Researcher: The target is a serine/threonine protein kinase from a Polyangiaceae bacterium: MNRLAFLLLAPLAILTGCTHDPAIATPDDFAELDGGDHHAYRATNASGVVVGVRSEKNDPKGNLDFWSQALANKLEKGGYKKVGSDLVTTSAGVQGRRLKYEIDKSGRTSEYWITIFVTAKDVVVVEAGGDSAFFDEKTEKQVDQAIKSLELG

The starting minibinder is: DDDFDDDFDDDDDGNYFYYQLIISRGMSKIIKYLEKNLPKDLAKKLMKKVLKKLAKSPLKTPKELKKKFKKIKKKIKKGVKSGKIKELEKYLDQ

Predicted starting complex, target first:
């Protein structure tokens, strides 16, 4: 038995055990910001469209439908108006549910997209939003590409 | 101008859904103000500088985000009204 094989396996196992670092490819024209205490990833473009990733524990345990409905209920109670829903499959093959909202507040209409991915351990959300005037077709494609680039780790 | 000078609405400091909206509101108010008052190419240049300044900033909380946007908006308003665009650029490059 080769002692070098044990050493190589031990470091690789430690490195591959990091499951709380979701990754997103930053779209063109976006710059990454400090995510703070609550976001693993945050970026904005010069027009104020924001993309963010956050992760919570899947506790109490629920599936995609459960967490999607819970988040939809919370958003609707917050005054968000649903304008669309679809399933999204990332390039890594992970399926999530995307919910699309609008909110009119203080004379402004904002778009807000939340895409939910659920694993055994985590609920990972990709949030995107901005002023409707700046959330145009080009920007929607950039946000869609960012969502689809998600790797859960 | 009145929309630009408004503070952020209500006490949402603990609501994480509003983190994204704070950034979005701050940036879109700045770009709308710049495009209204300056040639489009200069407004875009300045807004890229605003973006870079935010990217260098340690912005952990909603309160820190709001404070940073207030400071940047104040400097932008002063620079645009006075015509001292080079001084504004210098501040944004810091």
């Amino acid at each position: 038995m080769n002692r070098l094989a044990f050493l190589l396996l031990a470091p690789l196992a430690i490195l591959t055990g990091c499951t709380h670092d979701p990754a997103i490819a930053t779209p063109d024209d976006f710059a990454e910001l400090d995510g703070g205490d609550h976001h693993a990833y945050r970026a904005t473009n010069a027009s104020g469209v924001v993309v963010g990733v956050r992760s919570e524990k899947n506790d109490p345990k629920g599936n995609l439908d459960f967490w999607s409905q819970a988040l939809a209920n919370k958003l609707e109670k917050g005054g968000y108006k649903k304008v669309g829903s679809d399933l999204v499959t990332t390039s890594a093959g992970v399926q999530g549910r995307r919910l699309k909202y609008e909110i009119d507040k203080s004379g402004r209409t904002s778009e807000y997209w939340i895409t939910i991915f659920v694993t055994a351990k985590d609920v990972v959300v990709v949030e995107a939003g901005g002023d409707s005037a700046f959330f145009d077709e080009k920007t929607e494609k950039q946000v869609d590409q960012a969502i689809k680039s998600l790797e859960l780790g | 101008d009145d929309d630009f000078d408004d503070d952020f609405d209500d006490d949402d400091d603990g609501n994480y859904f509003y983190y994204q909206l704070i950034i979005s509101r701050g940036m879109s108010k700045i770009i709308k103000y710049l495009e209204k008052n300056l040639p489009k190419d200069l407004a875009k240049k300045l807004m890229k500088k605003v973006l870079k300044k935010l990217a260098k900033s340690p912005l952990k909380t909603p309160k820190e985000l709001k404070k940073k946007f207030k400071k940047i908006k104040k400097k932008i308003k002063k620079g645009v009204k006075s015509g001292k665009i080079k001084e504004l650029e210098k501040y944004l490059d810091q």

Modeller: All structures and binding outcomes here are computed predictions, not measurements.

Researcher: Binder Lys60, in a loop, forms a salt bridge with target Asp34 and touches Gly36. What does K60P do?

Modeller: Predicted binding is reduced, so the starting design remains the current lead. The variant cannot be placed reliably, but proline removes the charge and may distort the loop.

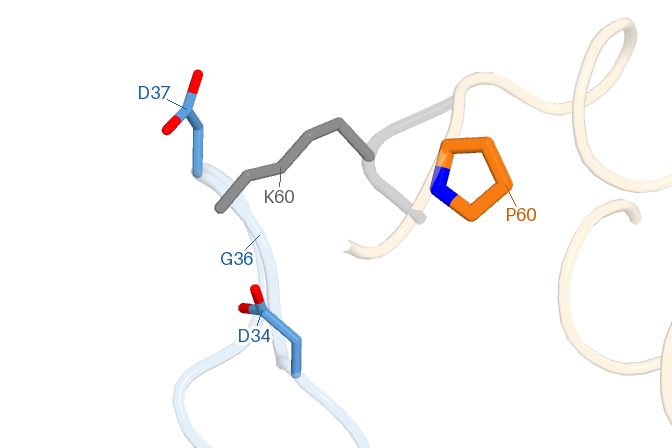
K60P near target Asp34, Gly36 and Asp37, with the old side chain gray, the new one orange and target residues blue. Here and below, any dashes link polar atoms that lie close in one sampled model; the description keeps to bonds found in a majority of the models.

Researcher: Tyr19, in the binder's first helix, only grazes target His38 and Arg42. What about Y19E?

Modeller: It is expected to help greatly, and becomes the current lead. Glu19 hydrogen-bonds to His38 and forms a salt bridge with Arg42, suggesting that this patch favors a negative charge.

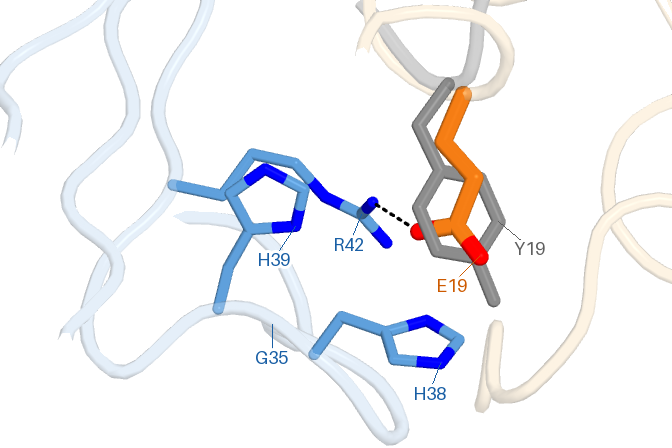
Y19E with target His38, His39 and Arg42.

Researcher: Arg25, in the same helix, sits near another positive charge, target Arg108. How does R25P fare?

Modeller: The predicted effect is strongly negative, and the edit is dropped. No dependable binding arrangement emerges. Proline probably disrupts the helix, outweighing any relief from repulsion.

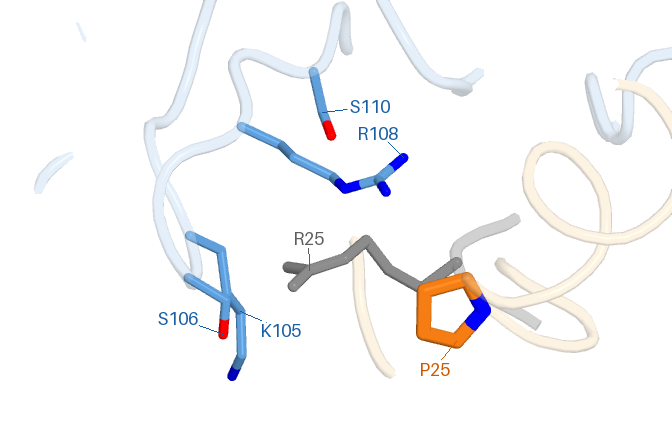
R25P with target Lys105, Ser106 and Arg108.

Researcher: Met47, in the binder's second helix, rests against target Ala46. And M47F?

Modeller: It is expected to hurt badly, so Met47 stays. The new contacts are uncertain, but a rigid ring may not fit where flexible methionine does.

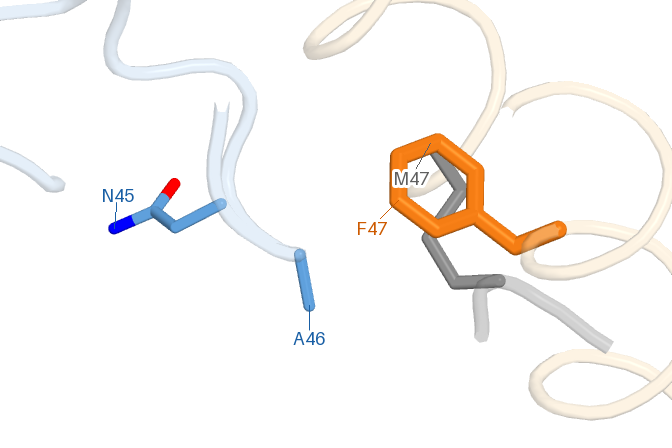
M47F with target Asn45 and Ala46.

Researcher: Binder loop residue Asp3 pairs with target Arg108, while first-helix Ser24 hydrogen-bonds to the target's Gly48 backbone. What about D3N with S24R?

Modeller: Predicted binding is sharply reduced, and neither is kept. Asn3 has no lasting contact, and Arg24 gives up the hydrogen bond to lie against target Gly129 and Gly130. The lost salt bridge, arginine's bulk or both could be responsible.

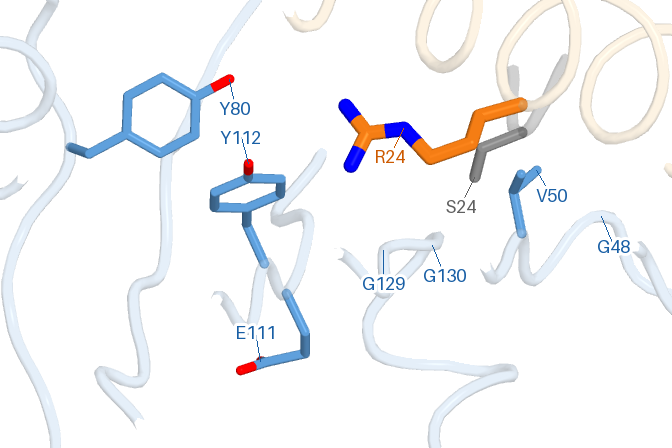
S24R with target Gly48, Val50, Gly129 and Gly130.

Researcher: Leu65, in the binder's third helix, just brushes target Arg42. What happens with L65M?

Modeller: The predicted effect is positive, making this the current lead. Met65 also just brushes Arg42, so its own contacts don't explain the gain. Elsewhere, binder Gln20 gains a hydrogen bond to Arg42 while binder Leu59 loses one.

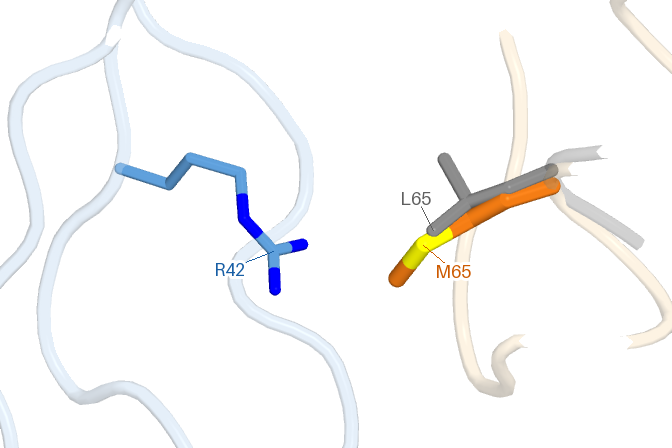
L65M with target Arg42.

Researcher: Binder Glu19 engages target His38 and Arg42. How does E19N compare?

Modeller: Predicted binding is reduced, so Glu19 stays. Asn19 holds neither partner, probably because it is shorter and uncharged.

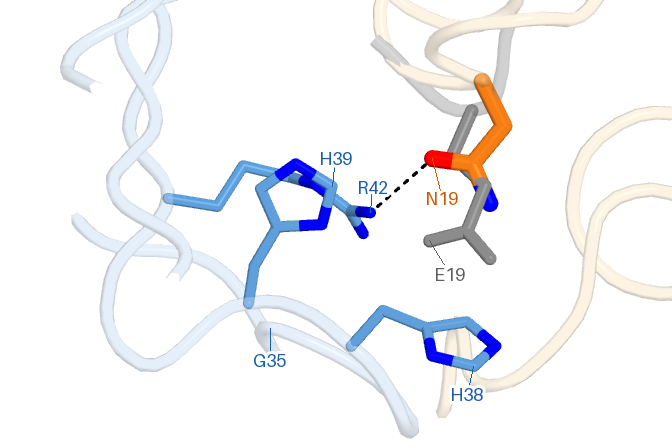
E19N with target His38, His39 and Arg42.

Researcher: What about S24A, at the binder serine that hydrogen-bonds to target Gly48?

Modeller: Predicted binding is essentially unchanged, and the current lead keeps serine. Ala24 lightly touches target Gly48, Val50, Gly129 and Gly130. The hydrogen bond seems dispensable when the side chain stays small.

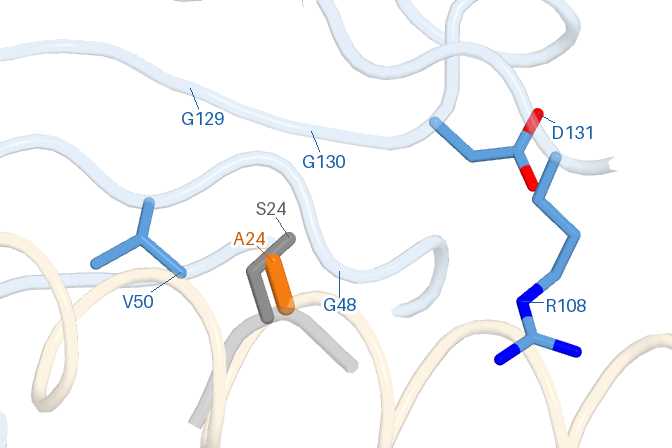
S24A with target Gly48, Val50, Gly129 and Gly130.

Researcher: In the binder's first helix, Ile31 and Lys32 lie against target Phe134, and Lys32 pairs with target Asp131. What do I31K and K32R do together?

Modeller: Predicted binding is improved, and both enter the current lead. Those contacts persist, while Lys31 hydrogen-bonds to target Ser47 and Arg32 leans on target Arg108 despite their like charges. Either addition could account for the gain.

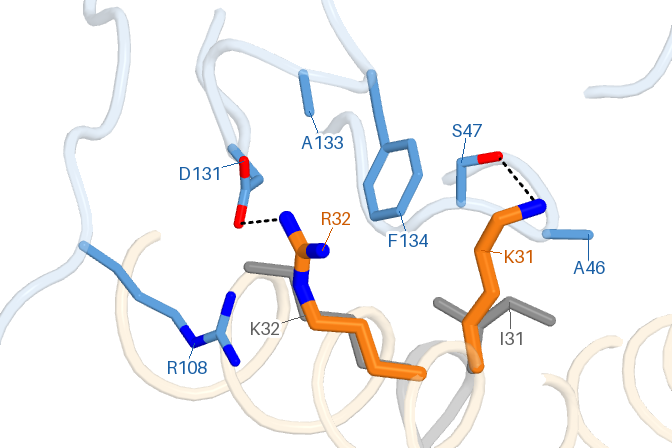
I31K and K32R with target Ser47, Arg108, Asp131 and Phe134.

Researcher: Binder Asn15, in a loop, has no persistent target contact. And N15S?

Modeller: The predicted effect is about neutral, so it isn't adopted. Ser15 finds no partner either, which may be why.

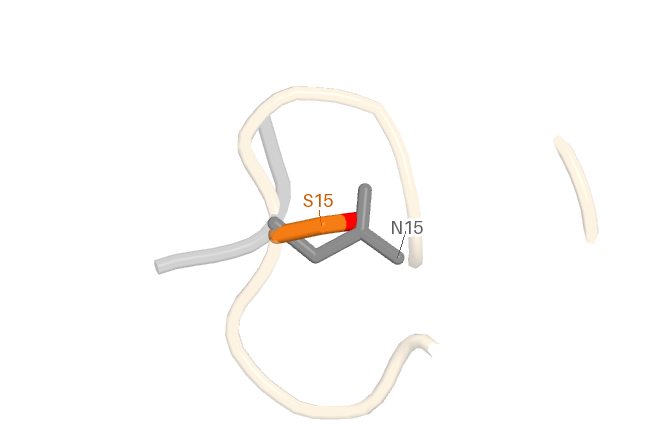
N15S, with no target residue near enough to draw.

Researcher: Binder Glu19 contacts target His38 and Arg42, and binder Arg32 contacts target Arg108, Asp131 and Phe134. What about E19Y with R32K?

Modeller: The pair is expected to hurt considerably and is discarded. Tyr19 hydrogen-bonds to His38 but loses the Arg42 salt bridge, whereas Lys32 retains Asp131 and Phe134. That suggests a cost at position 19, though the edits aren't separated here.

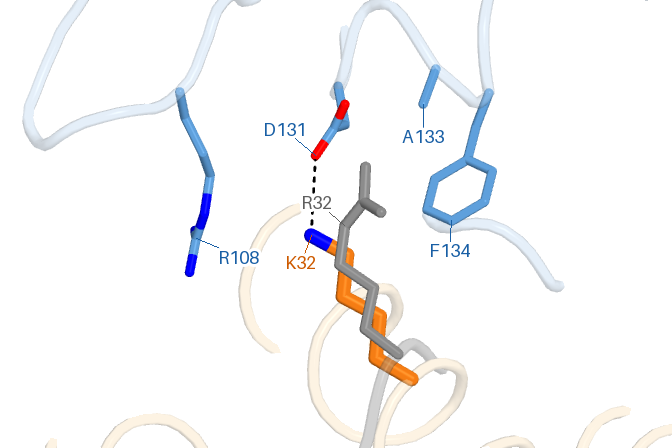
R32K with target Arg108, Asp131 and Phe134.

Researcher: Gln20, in the binder's first helix, touches target His39 and hydrogen-bonds to Arg42, while binder Asn15 has no steady partner. How does N15S with Q20M fare?

Modeller: It is expected to help, and becomes the current lead. Met20 nestles against target His39, Arg42, Val50 and Val51, and Ser15 hydrogen-bonds to target Tyr80. Since N15S alone makes little difference, methionine's nonpolar fit against the valines is the likelier cause, possibly aided by the serine.

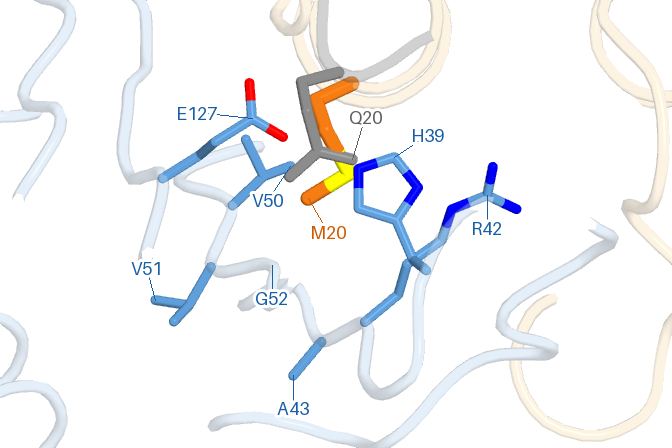
Q20M with target His39, Arg42, Val50 and Val51.

Researcher: Binder loop residue Asp13 pairs with target Lys105. First-helix Phe17 touches target Tyr80, Tyr112 and Gly129, and its backbone hydrogen-bonds to target Glu127. What about D13E with F17W?

Modeller: Predicted binding is about the same, so the current lead stands. Glu13 loses the salt bridge, while Trp17 covers target Val50, Tyr112 and Glu127 through Gly129. The effects may cancel, or both may be small.

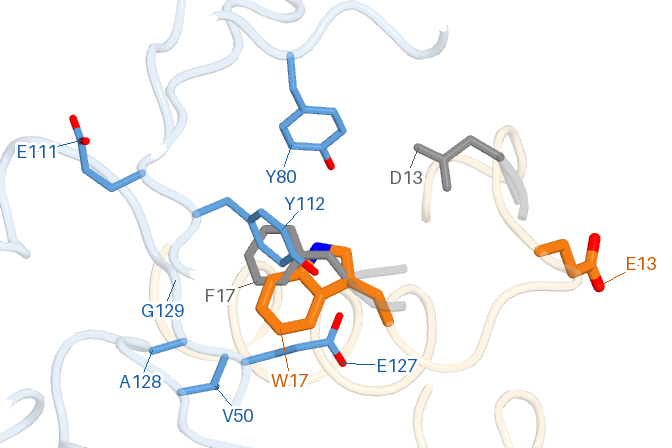
D13E and F17W with target Val50, Tyr80, Tyr112 and Glu127.

Researcher: Binder loop residue Tyr16 rests on target Arg54, Leu71, Val125 and Glu127, and binder Glu19 still holds target His38 and Arg42. What do Y16E and E19L do?

Modeller: The predicted effect is strongly negative, and both are rejected. Glu16 forms a salt bridge with Arg54, but loses the ring's other contacts and approaches negatively charged target Glu56. Leu19 merely rests on His38. Lost packing and the lost Arg42 pairing could both contribute.

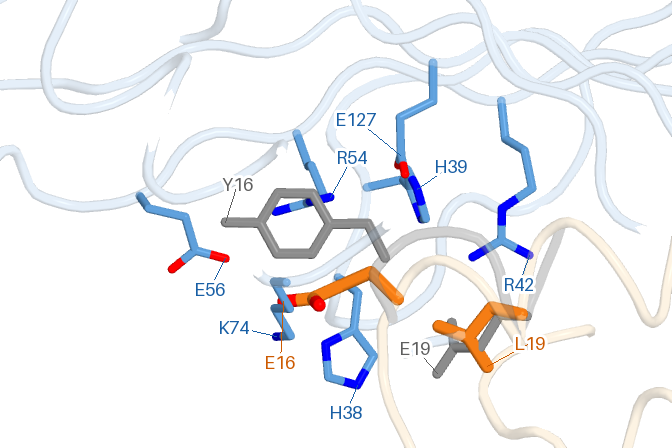
Y16E and E19L with target His38, Arg42, Arg54 and Glu56.

Researcher: And E19P, replacing that same binder partner of target His38 and Arg42?

Modeller: Predicted binding is reduced, so Glu19 is retained. Pro19 only skims Arg42. As with asparagine, losing the salt bridge and hydrogen bond is the likely cost.

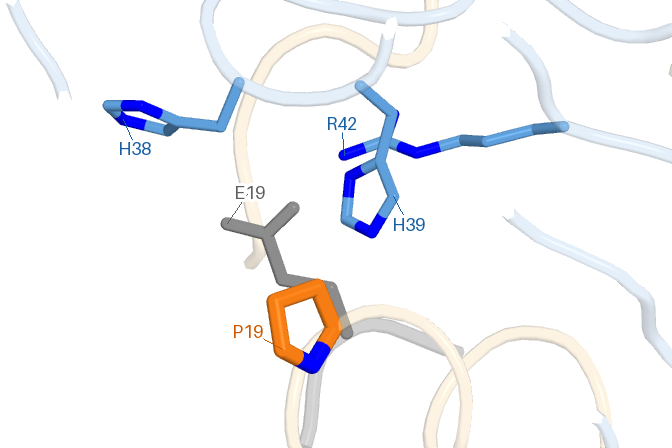
E19P with target His38, His39 and Arg42.

Researcher: Which design is best overall?

Modeller: The one carrying N15S, Y19E, Q20M, I31K, K32R and L65M, whose predicted binding is greatly improved over the start: DDDFDDDFDDDDDGSYFYEMLIISRGMSKIKRYLEKNLPKDLAKKLMKKVLKKLAKSPLKTPKEMKKKFKKIKKKIKKGVKSGKIKELEKYLDQ

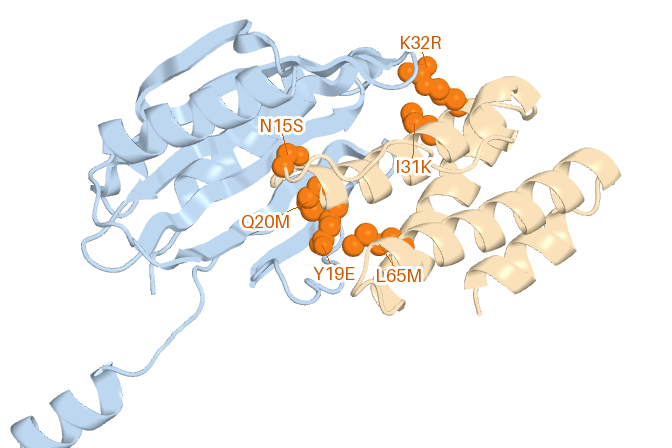
The final complex, with the target pale blue, the binder pale orange and side chains that differ from the start as orange spheres.

Researcher: What does this target want from a binder?

Modeller: The predictions most clearly favor glutamate at binder position 19, facing target His38 and Arg42. They also favor methionine at 20 against target Val50 and Val51, and at 65 for unclear reasons. Paired edits suggest aromatic rings at binder positions 16 and 17, and long, positively charged side chains at 31 and 32, near target Ser47, Asp131 and Phe134. Small residues appear to suit binder position 24.

The predictions argue against replacing binder Glu19, putting proline at 25 or 60, or exchanging Met47 for phenylalanine.